Q: The target is a bacterial PAS domain-containing protein: MVCLLPPQGRPEPPVPLADFLDTLNGVPYGAYAMDMNRTILFWNRSAERITGHKQAQVIGRQCYEVLFGIPEQPVAPNCTGGCLTLALAEAERVAPAAHVRMRCASGKRIRVAVMTLNVPETATEPHMLLHLFHEEVRQPGPWKESSAVRGSRKLSRRANSQANEGSGRTNPLTPREWEVVKLLREGYDTGAIAKRLHLSTHTVRNYVRNAREKLDAPSRLALVLAAQRLGLL

The starting minibinder is: SNAEEHRRVIKELTDLVDKVANSSISPDDKLYSVEELIKETSKFLVKLLKDGVPFEGEASQDVIEILQLALNLRKRTEERR

A model of the two together, with the target as the first chain:
């Protein structure tokens, strides 16, 4: 019988991320996590299959020593020169998908698409970056536009109209709307935002709705994603 | 279809995150709710990936952003304890 409530008495500590990471052993995508010193904390079964690197041989090592990533994008140094993903996580920004050539255990390099999740520390867990990746078979060209970028072109036209109103350069959000969206991304609820900004909850919801309309975002999460894609945060 | 089911679950998770984020319950109770959201959102992400949904696709990106927001909410909630 599964108990649907925590045991009586002291609350159970937060569920360790280890359970979630263990579930990633069942997906066909490679997954690994690193701490903010770029030390590998987790390496799933598919990562072993895709790269040939075994978990026992990589846990505790620096990600760049194992993978020696070479970004396919012109703007970032290779992983030994610095980590764009780490810098974005320290700025509380979501890293865009990246295309990287990774070194396999055989010495062969493969092209992978990588997506990163920022996992802030808790009292019991370190701050870490979780990476999902899969092998690509196509030659990379210039960073191609995605569906999100096509939506950004529409938003850029709207943003240009907003910029002509004397705000900063291409930011379609008013300063208050921008503050609200930034706080949403940082995990503040509507009540905390209202308190922090000395506004009513109703007023904060209005700012969110207006920002959603301006960025053509169907949800709060779509709003945050759209703002990140446009570089507004 | 699977795509319709995915959109329905994504909407449900989005509504739950909003409900918890705006709740006035105690920080300890809120932390419990956020941890359950992280768990359920993580399970759904794993399901999408096992079903072969590309993680660059819109559904996977929405779930990743829901999960990212829930993780950030956990951080803010823990700070208020």
């Amino acid at each position: 019988m599964v108990c649907l409530l925590p045991p009586q008495g002291r609350p159970e500590p937060p569920v360790p991320l280890a359970d979630f990471l263990d579930t990633l052993n069942g997906v066909p995508y490679g997954a690994y996590a690193m701490d903010m010193n770029r030390t590998i904390l987790f390496w799933n079964r598919s990562a072993e299959r895709i790269t040939g690197h075994k978990q026992a041989q990589v846990i505790g090592r620096q990600c760049y020593e194992v993978l020696f990533g070479i970004p396919e994008q012109p703007v970032a140094p290779n992983c030994t020169g610095g980590c764009l993903t780490l810098a974005l996580a320290e700025a509380e920004r979501v890293a865009p998908a990246a295309h990287v050539r990774m070194r396999c255990a055989s010495g062969k390099r493969i092209r992978v698409a990588v997506m990163t999740l920022n996992v802030p520390e808790t009292a019991t867990e370190p701050h870490m970056l979780l990476h999902l990746f899969h092998e690509e078979v196509r030659q990379p060209g210039p960073w191609k536009e995605s569906s999100a970028v096509r939506g950004s072109r529409k938003l850029s036209r709207r943003a240009n109209s907003q910029a002509n109103e004397g705000s900063g350069r291409t930011n379609p959000l008013t300063p208050r709307e921008w503050e609200v969206v930034k706080l949403l991304r940082e995990g503040y609820d509507t009540g905390a935002i209202a308190k922090r900004l000395h506004l009513s909850t109703h007023t904060v919801r209005n700012y969110v709705r207006n920002a959603r309309e301006k960025l053509d975002a169907p949800s709060r999460l779509a709003l945050v994603l759209a703002a990140q894609r446009l570089g507004l945060l | 279809s699977n795509a319709e089911e995915h959109r329905r679950v994504i909407k449900e998770l989005t509504d739950l995150v909003d409900k918890v984020a705006n709740s006035s319950i105690s920080p300890d109770d809120k932390l419990y709710s956020v941890e359950e959201l992280i768990k359920e959102t993580s399970k759904f992400l794993v399901k999408l990936l096992k079903d072969g949904v590309p993680f660059e696709g819109e559904a996977s990106q929405d779930v990743i952003e829901i999960l990212q927001l829930a993780l950030n909410l956990r951080k803010r909630t823990e700070e208020r304890r």

All structures and binding outcomes here are computed predictions, not measurements. What do the binder mutations N22Q and K30E do?

A: N22, in helix 1, only grazes target R220, and K30, in helix 2, has no lasting contact. The variant scores level with the starting design, which remains the template. Q22 just brushes target R229 and E30 finds no partner, so both seem peripheral.

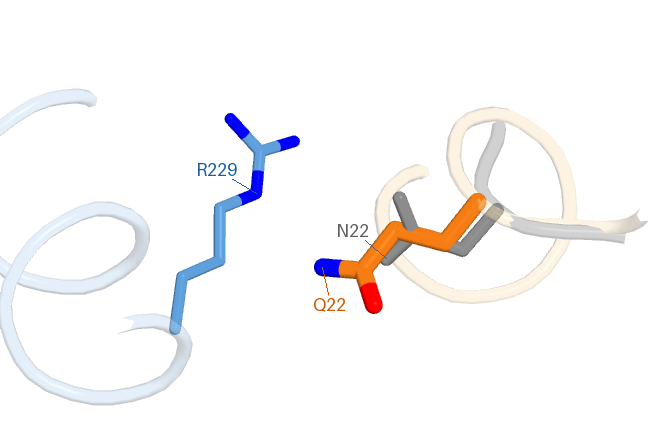
N22Q near target R229, with the old side chain gray, the new one orange and target residues blue. Throughout, dashed lines are the polar contacts of just the one model drawn; the text goes by what most predictions agree on, which may be fewer bonds.

Q: What about K30R with L71W?

A: K30 is free of the target, while L71, in helix 3, rests on target L117 and V119. The prediction is essentially unchanged. R30 stays free, and W71 additionally reaches target F20 and P120. This hydrophobic patch apparently has room for a large ring without rewarding it.

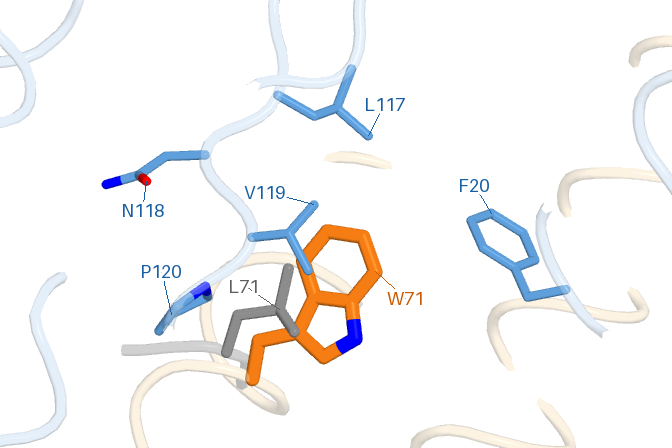
L71W beside target F20, L117, V119 and P120.

Q: And V46F with F55A?

A: V46, in helix 2, touches target F20 and T23. Loop residue F55 nestles among target Y29, M115, L132, F133 and H134. This variant is a far poorer predicted binder. A55 keeps only M115, and F46 moves onto target L24, V27 and Y29, while binder L49 and K50 lose V27. Either stripping the loop's hydrophobic contacts or crowding helix 2 could be responsible.

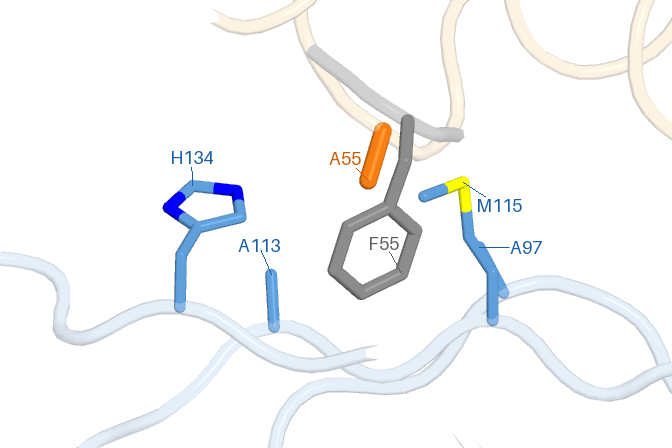
F55A with target A97, A113, M115 and H134.

Q: How do D18R and E78Y fare?

A: D18, in helix 1, skims target R220. E78, in helix 3, touches target T122 and A123 and hydrogen-bonds to the A123 backbone. The round ends about even. The binder shifts, with R18 hydrogen-bonding to target Q228 and Y78 lying against A123. Helix 3 loses polar links elsewhere, which may offset the gains.

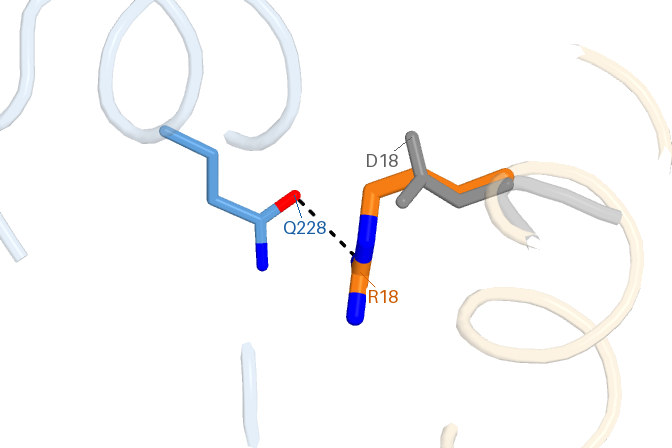
D18R next to target Q228.

Q: What happens with D15E and E56D?

A: D15, in helix 1, has no stable partner, whereas loop residue E56 lies against target H134 and hydrogen-bonds to it. The pair comes out behind in the prediction. Neither new residue holds a contact. Aspartate keeps the charge but is a carbon shorter, so D56 probably cannot reach the histidine, though that mutation is not tested alone.

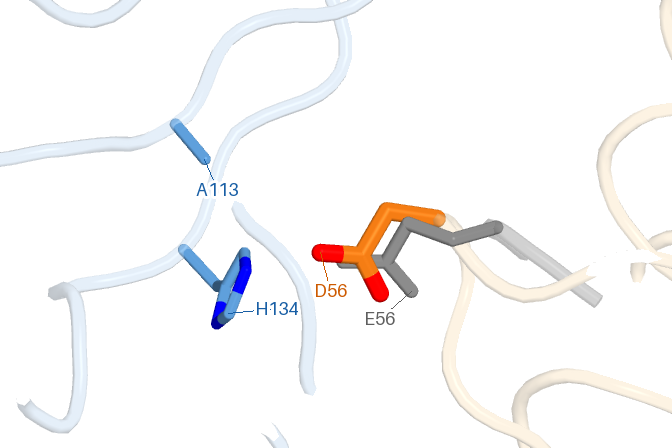
E56D near target A113 and H134.

Q: What do Q61H and L73F change?

A: Both sit in helix 3, Q61 against target M115 and L73 at the fringe of target G187. Predicted binding stays about the same, and the new rings keep those partners. Binder E56 loses target H134 here too, so that contact alone may not explain the previous round.

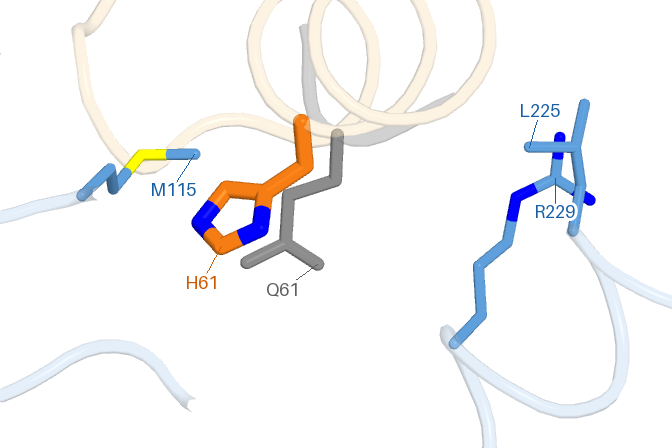
Q61H with target M115, L225 and R229.

Q: How about K75Y with R76N?

A: Late in helix 3, K75 touches target P120 and forms a salt bridge with E121. R76 pairs with target E92, hydrogen-bonds to the E186 backbone and touches G187 and Y188. The variant ties with the template. Y75 rests on P120 and E121, and N76 disengages. The pose shifts and helix 1 picks up target E186 through Y188, perhaps compensating.

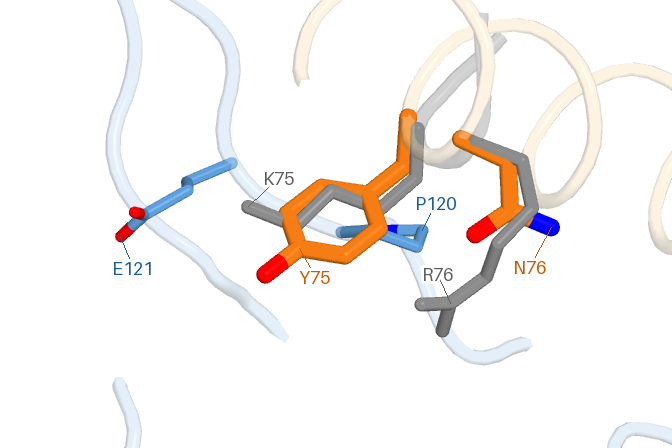
K75Y and R76N with target P120 and E121.

Q: What comes of K39R and F55P?

A: K39, in helix 2, leans on target V15, and F55 occupies the patch around target Y29 and M115. This design comes out ahead in the prediction and becomes the template, carrying both mutations forward. R39 keeps V15 and adds a hydrogen bond to the target P13 backbone. P55 retains all of phenylalanine's partners, and the binder shifts to bring helix 1 against target E186 through Y188. Arginine's reach may help, as may proline stiffening the loop, but their effects cannot be separated.

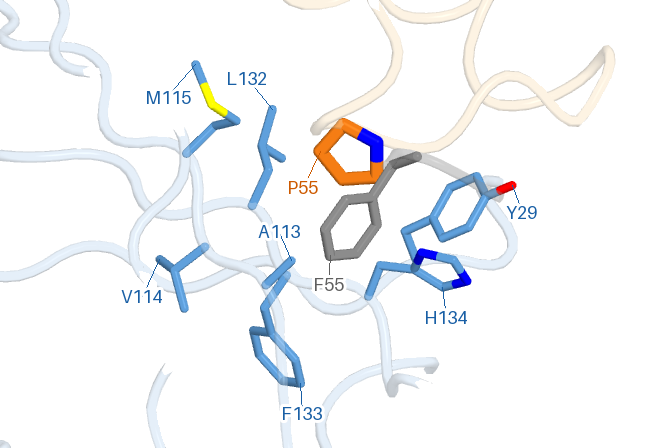
F55P among target Y29, M115, L132, F133 and H134.

Q: On that template, what do R7S and K50H do?

A: R7, in helix 1, lies on target G187 and Y188, and K50, in helix 2, on target G26 and V27. The prediction hardly moves. S7 lets go while H50 keeps lysine's partners, suggesting that the R7 contacts are dispensable.

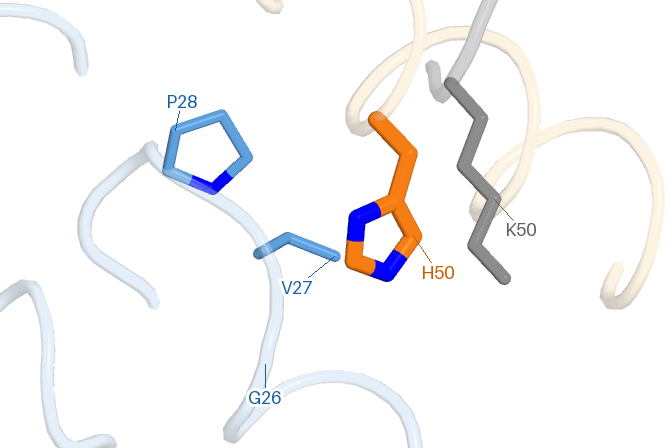
K50H beside target G26, V27 and P28.

Q: And E58Q together with Q68I?

A: Both are in helix 3. E58 forms a salt bridge with target R220 and hydrogen bonds with T190, close to the like-charged D189. Q68 touches target V94, L117 and N118, hydrogen-bonding to the N118 backbone. The variant scores far below the template. In a shifted pose, Q58 merely grazes target Q228 and R229, and I68 keeps only V94. Isoleucine's side chain cannot hydrogen-bond and glutamine lacks glutamate's charge, so either loss might contribute.

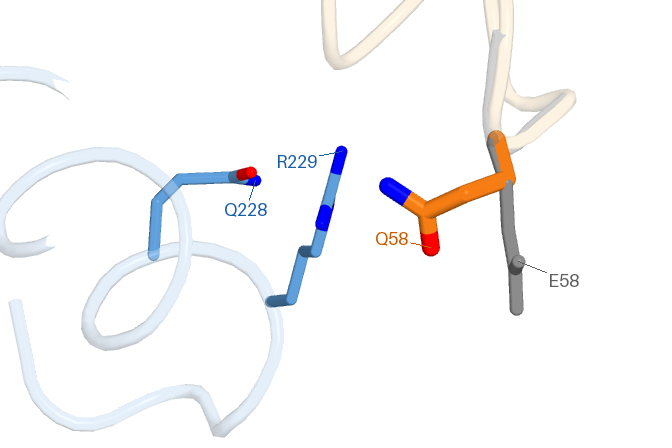
E58Q near target Q228 and R229.

Q: What follows from R39W and K50N?

A: R39 bonds to the target P13 backbone and touches V15, while K50 covers target G26 and V27. The result is a comparable predicted binder. W39 keeps only V15 and N50 only V27, so arginine's hydrogen bond looks optional.

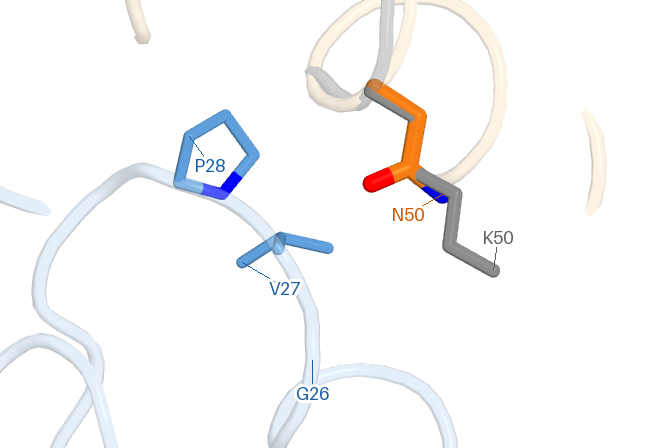
K50N alongside target G26, V27 and P28.

Q: How does P55V with I66Y compare?

A: P55 sits in the patch around target Y29, and I66, in helix 3, meets target L221. It scores on a par with the template. V55 keeps the whole patch and adds target A113, and Y66 stays on L221. Since phenylalanine, proline and valine all cover this surface and alanine does not, nonpolar coverage probably matters more than rigidity.

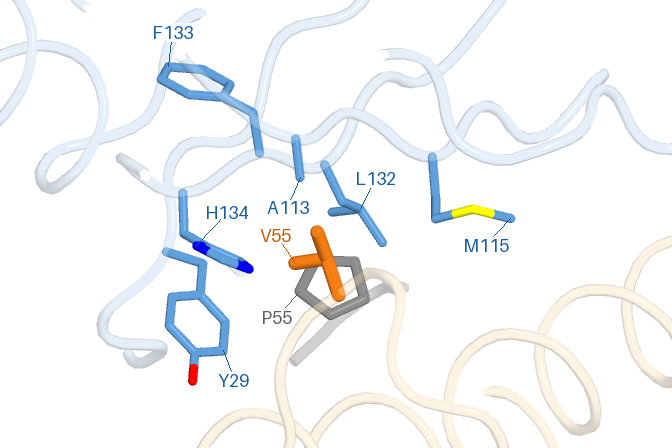
P55V among target Y29, A113, M115 and H134.

Q: What about L67F and K75R?

A: In helix 3, L67 touches target L117 and K75 touches target P120. The pair comes out neither ahead nor behind. F67 adds target F20 and R75 gains a salt bridge to target E92, but the contacts do not explain why no benefit follows.

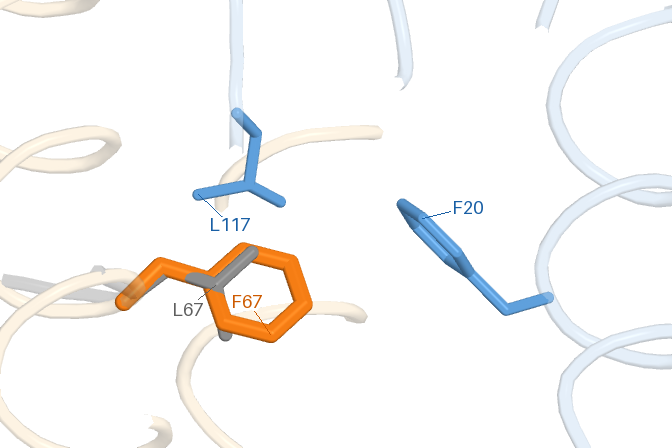
L67F with target F20 and L117.

Q: Where do R7D and E65T lead?

A: R7 rests on target G187 and Y188. E65, in helix 3, hydrogen-bonds to target S219 and touches L221. Predicted binding is much the same. D7 loses contact, T65 meets target L225, and the binder resettles with its V17 and D18 on L221. This side of the interface seems able to rearrange at little cost.

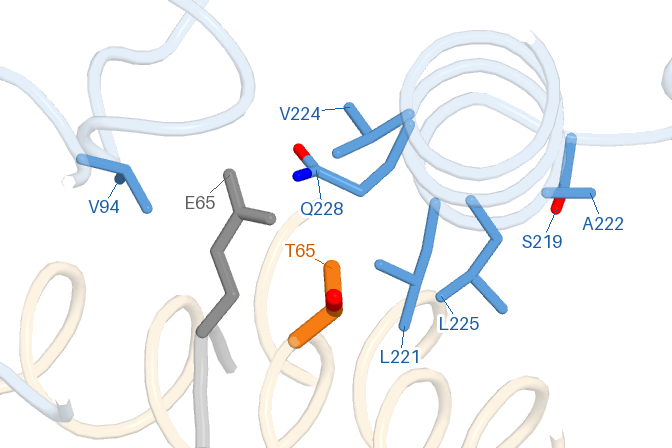
E65T near target V94, S219, L221 and L225.

Q: What is the effect of E58D and I64L?

A: E58 engages target D189, T190 and R220, and I64, also in helix 3, touches target V94 and M115. The variant is a better predicted binder, and both mutations pass into the template. D58 has no persistent contact, while L64 lies against target M115, L117 and L132. Leucine's different branching may fit these hydrophobic strands better, although withdrawing an acid from D189 could also help. Giving up the E58 contacts here makes Q68I the likelier cause of the earlier large drop with E58Q.

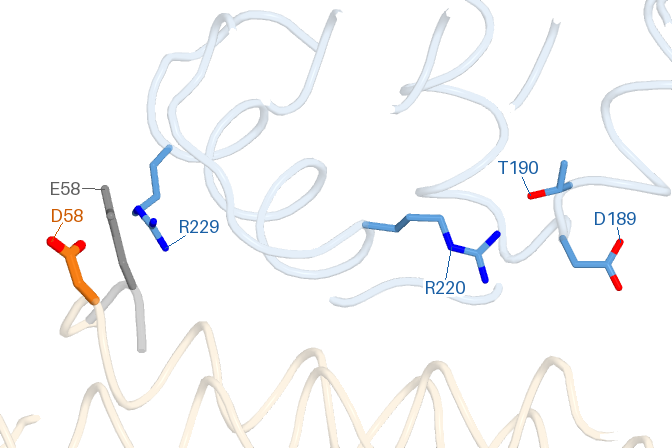
E58D with target D189, T190, R220 and R229.

Q: What if D58E is combined with L69H?

A: D58 is unengaged, and L69, in helix 3, touches target L221. This scores about even with the new template. Neither E58 nor H69 holds a contact. Restoring glutamate at no evident cost points toward L64 as the source of the previous gain, though L69H clouds the comparison.

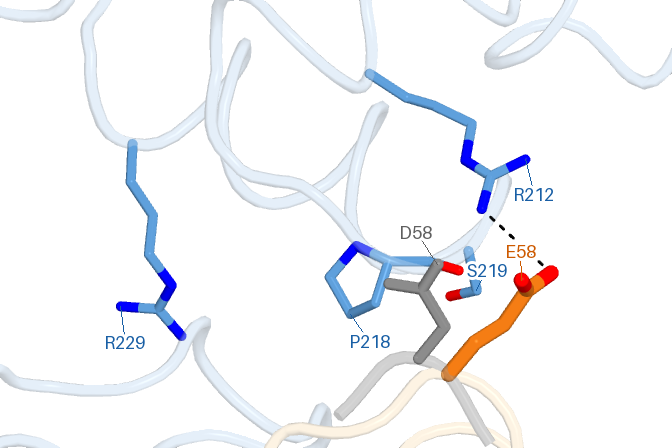
D58E with target R212, P218, S219 and R229.

Q: How do T14I and Y32K turn out?

A: T14, in helix 1, meets target L221, and Y32, in helix 2, lies along target L5, P6, P7 and P11. The prediction shows no clear difference. I14 keeps L221, but K32 leaves the proline-rich loop. The pose shifts and binder E78 gains target T122 and A123, possibly making up for it.

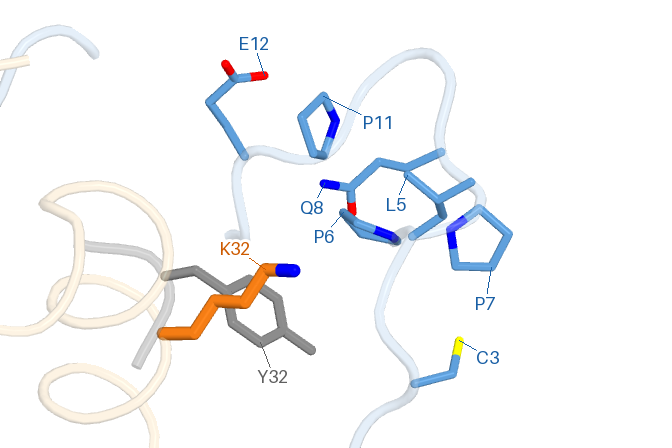
Y32K near target L5, P6, P7 and P11.

Q: And Y32K paired with A21E?

A: A21, in helix 1, has no regular partner, and Y32 lies on that same target loop. Again the variant roughly matches the template. E21 forms a salt bridge with target R229, and K32 detaches as before. Both rounds suggest that the tyrosine is replaceable despite its broad contact.

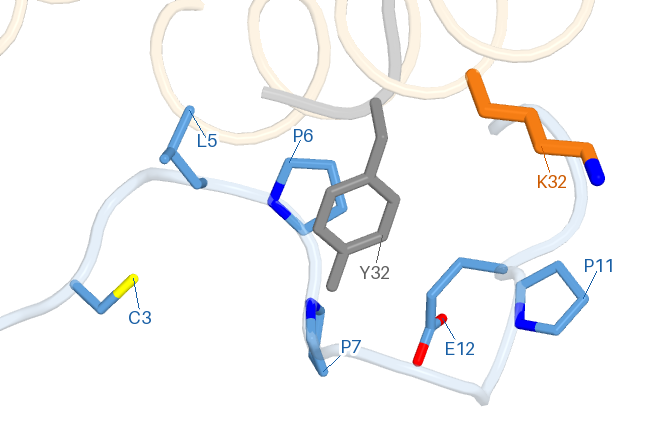
Y32K with target C3, L5, P6, P7, P11 and E12.

Q: Which design is best overall?

A: The template carrying K39R, F55P, E58D and I64L. It is a better predicted binder than the starting design, and its interface is modelled with confidence: SNAEEHRRVIKELTDLVDKVANSSISPDDKLYSVEELIRETSKFLVKLLKDGVPPEGDASQDVLEILQLALNLRKRTEERR

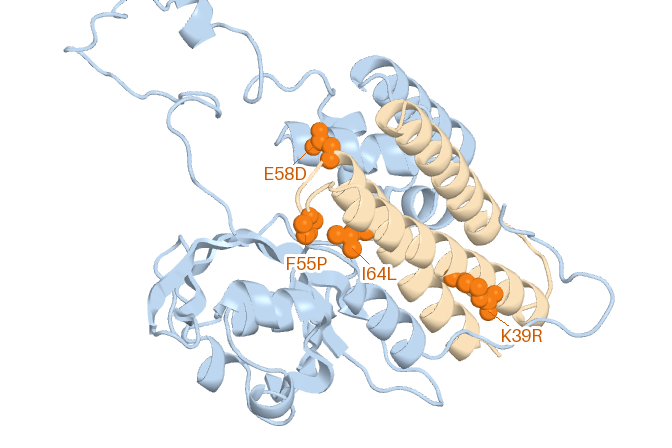
The final complex, with the target pale blue, the binder pale orange and side chains that differ from the start as orange spheres.

Q: What does this target want from a binder?

A: The predictions favor nonpolar coverage of the target's strands and the neighboring Y29. Binder position 55 should span target Y29, M115 and L132 through H134, as proline, valine and phenylalanine do. Leucine at 64 appears to suit target M115, L117 and L132, with binder L67 and L71 continuing along target L117 and V119, and a compact valine at 46 sitting by target T23.

Among polar residues, the predictions favor keeping binder Q68, which reaches the target N118 backbone, and more tentatively E56, which reaches target H134. Position 39 accepts arginine or tryptophan against target V15.

The changes to avoid are alanine at 55 with a bulky ring at 46, isoleucine at 68 with glutamine at 58, and probably a shortened acid at 56, bearing in mind that each is seen only in a pair. Larger aromatics at 67 or 71 and extra salt bridges at the rim bring no clear predicted gain.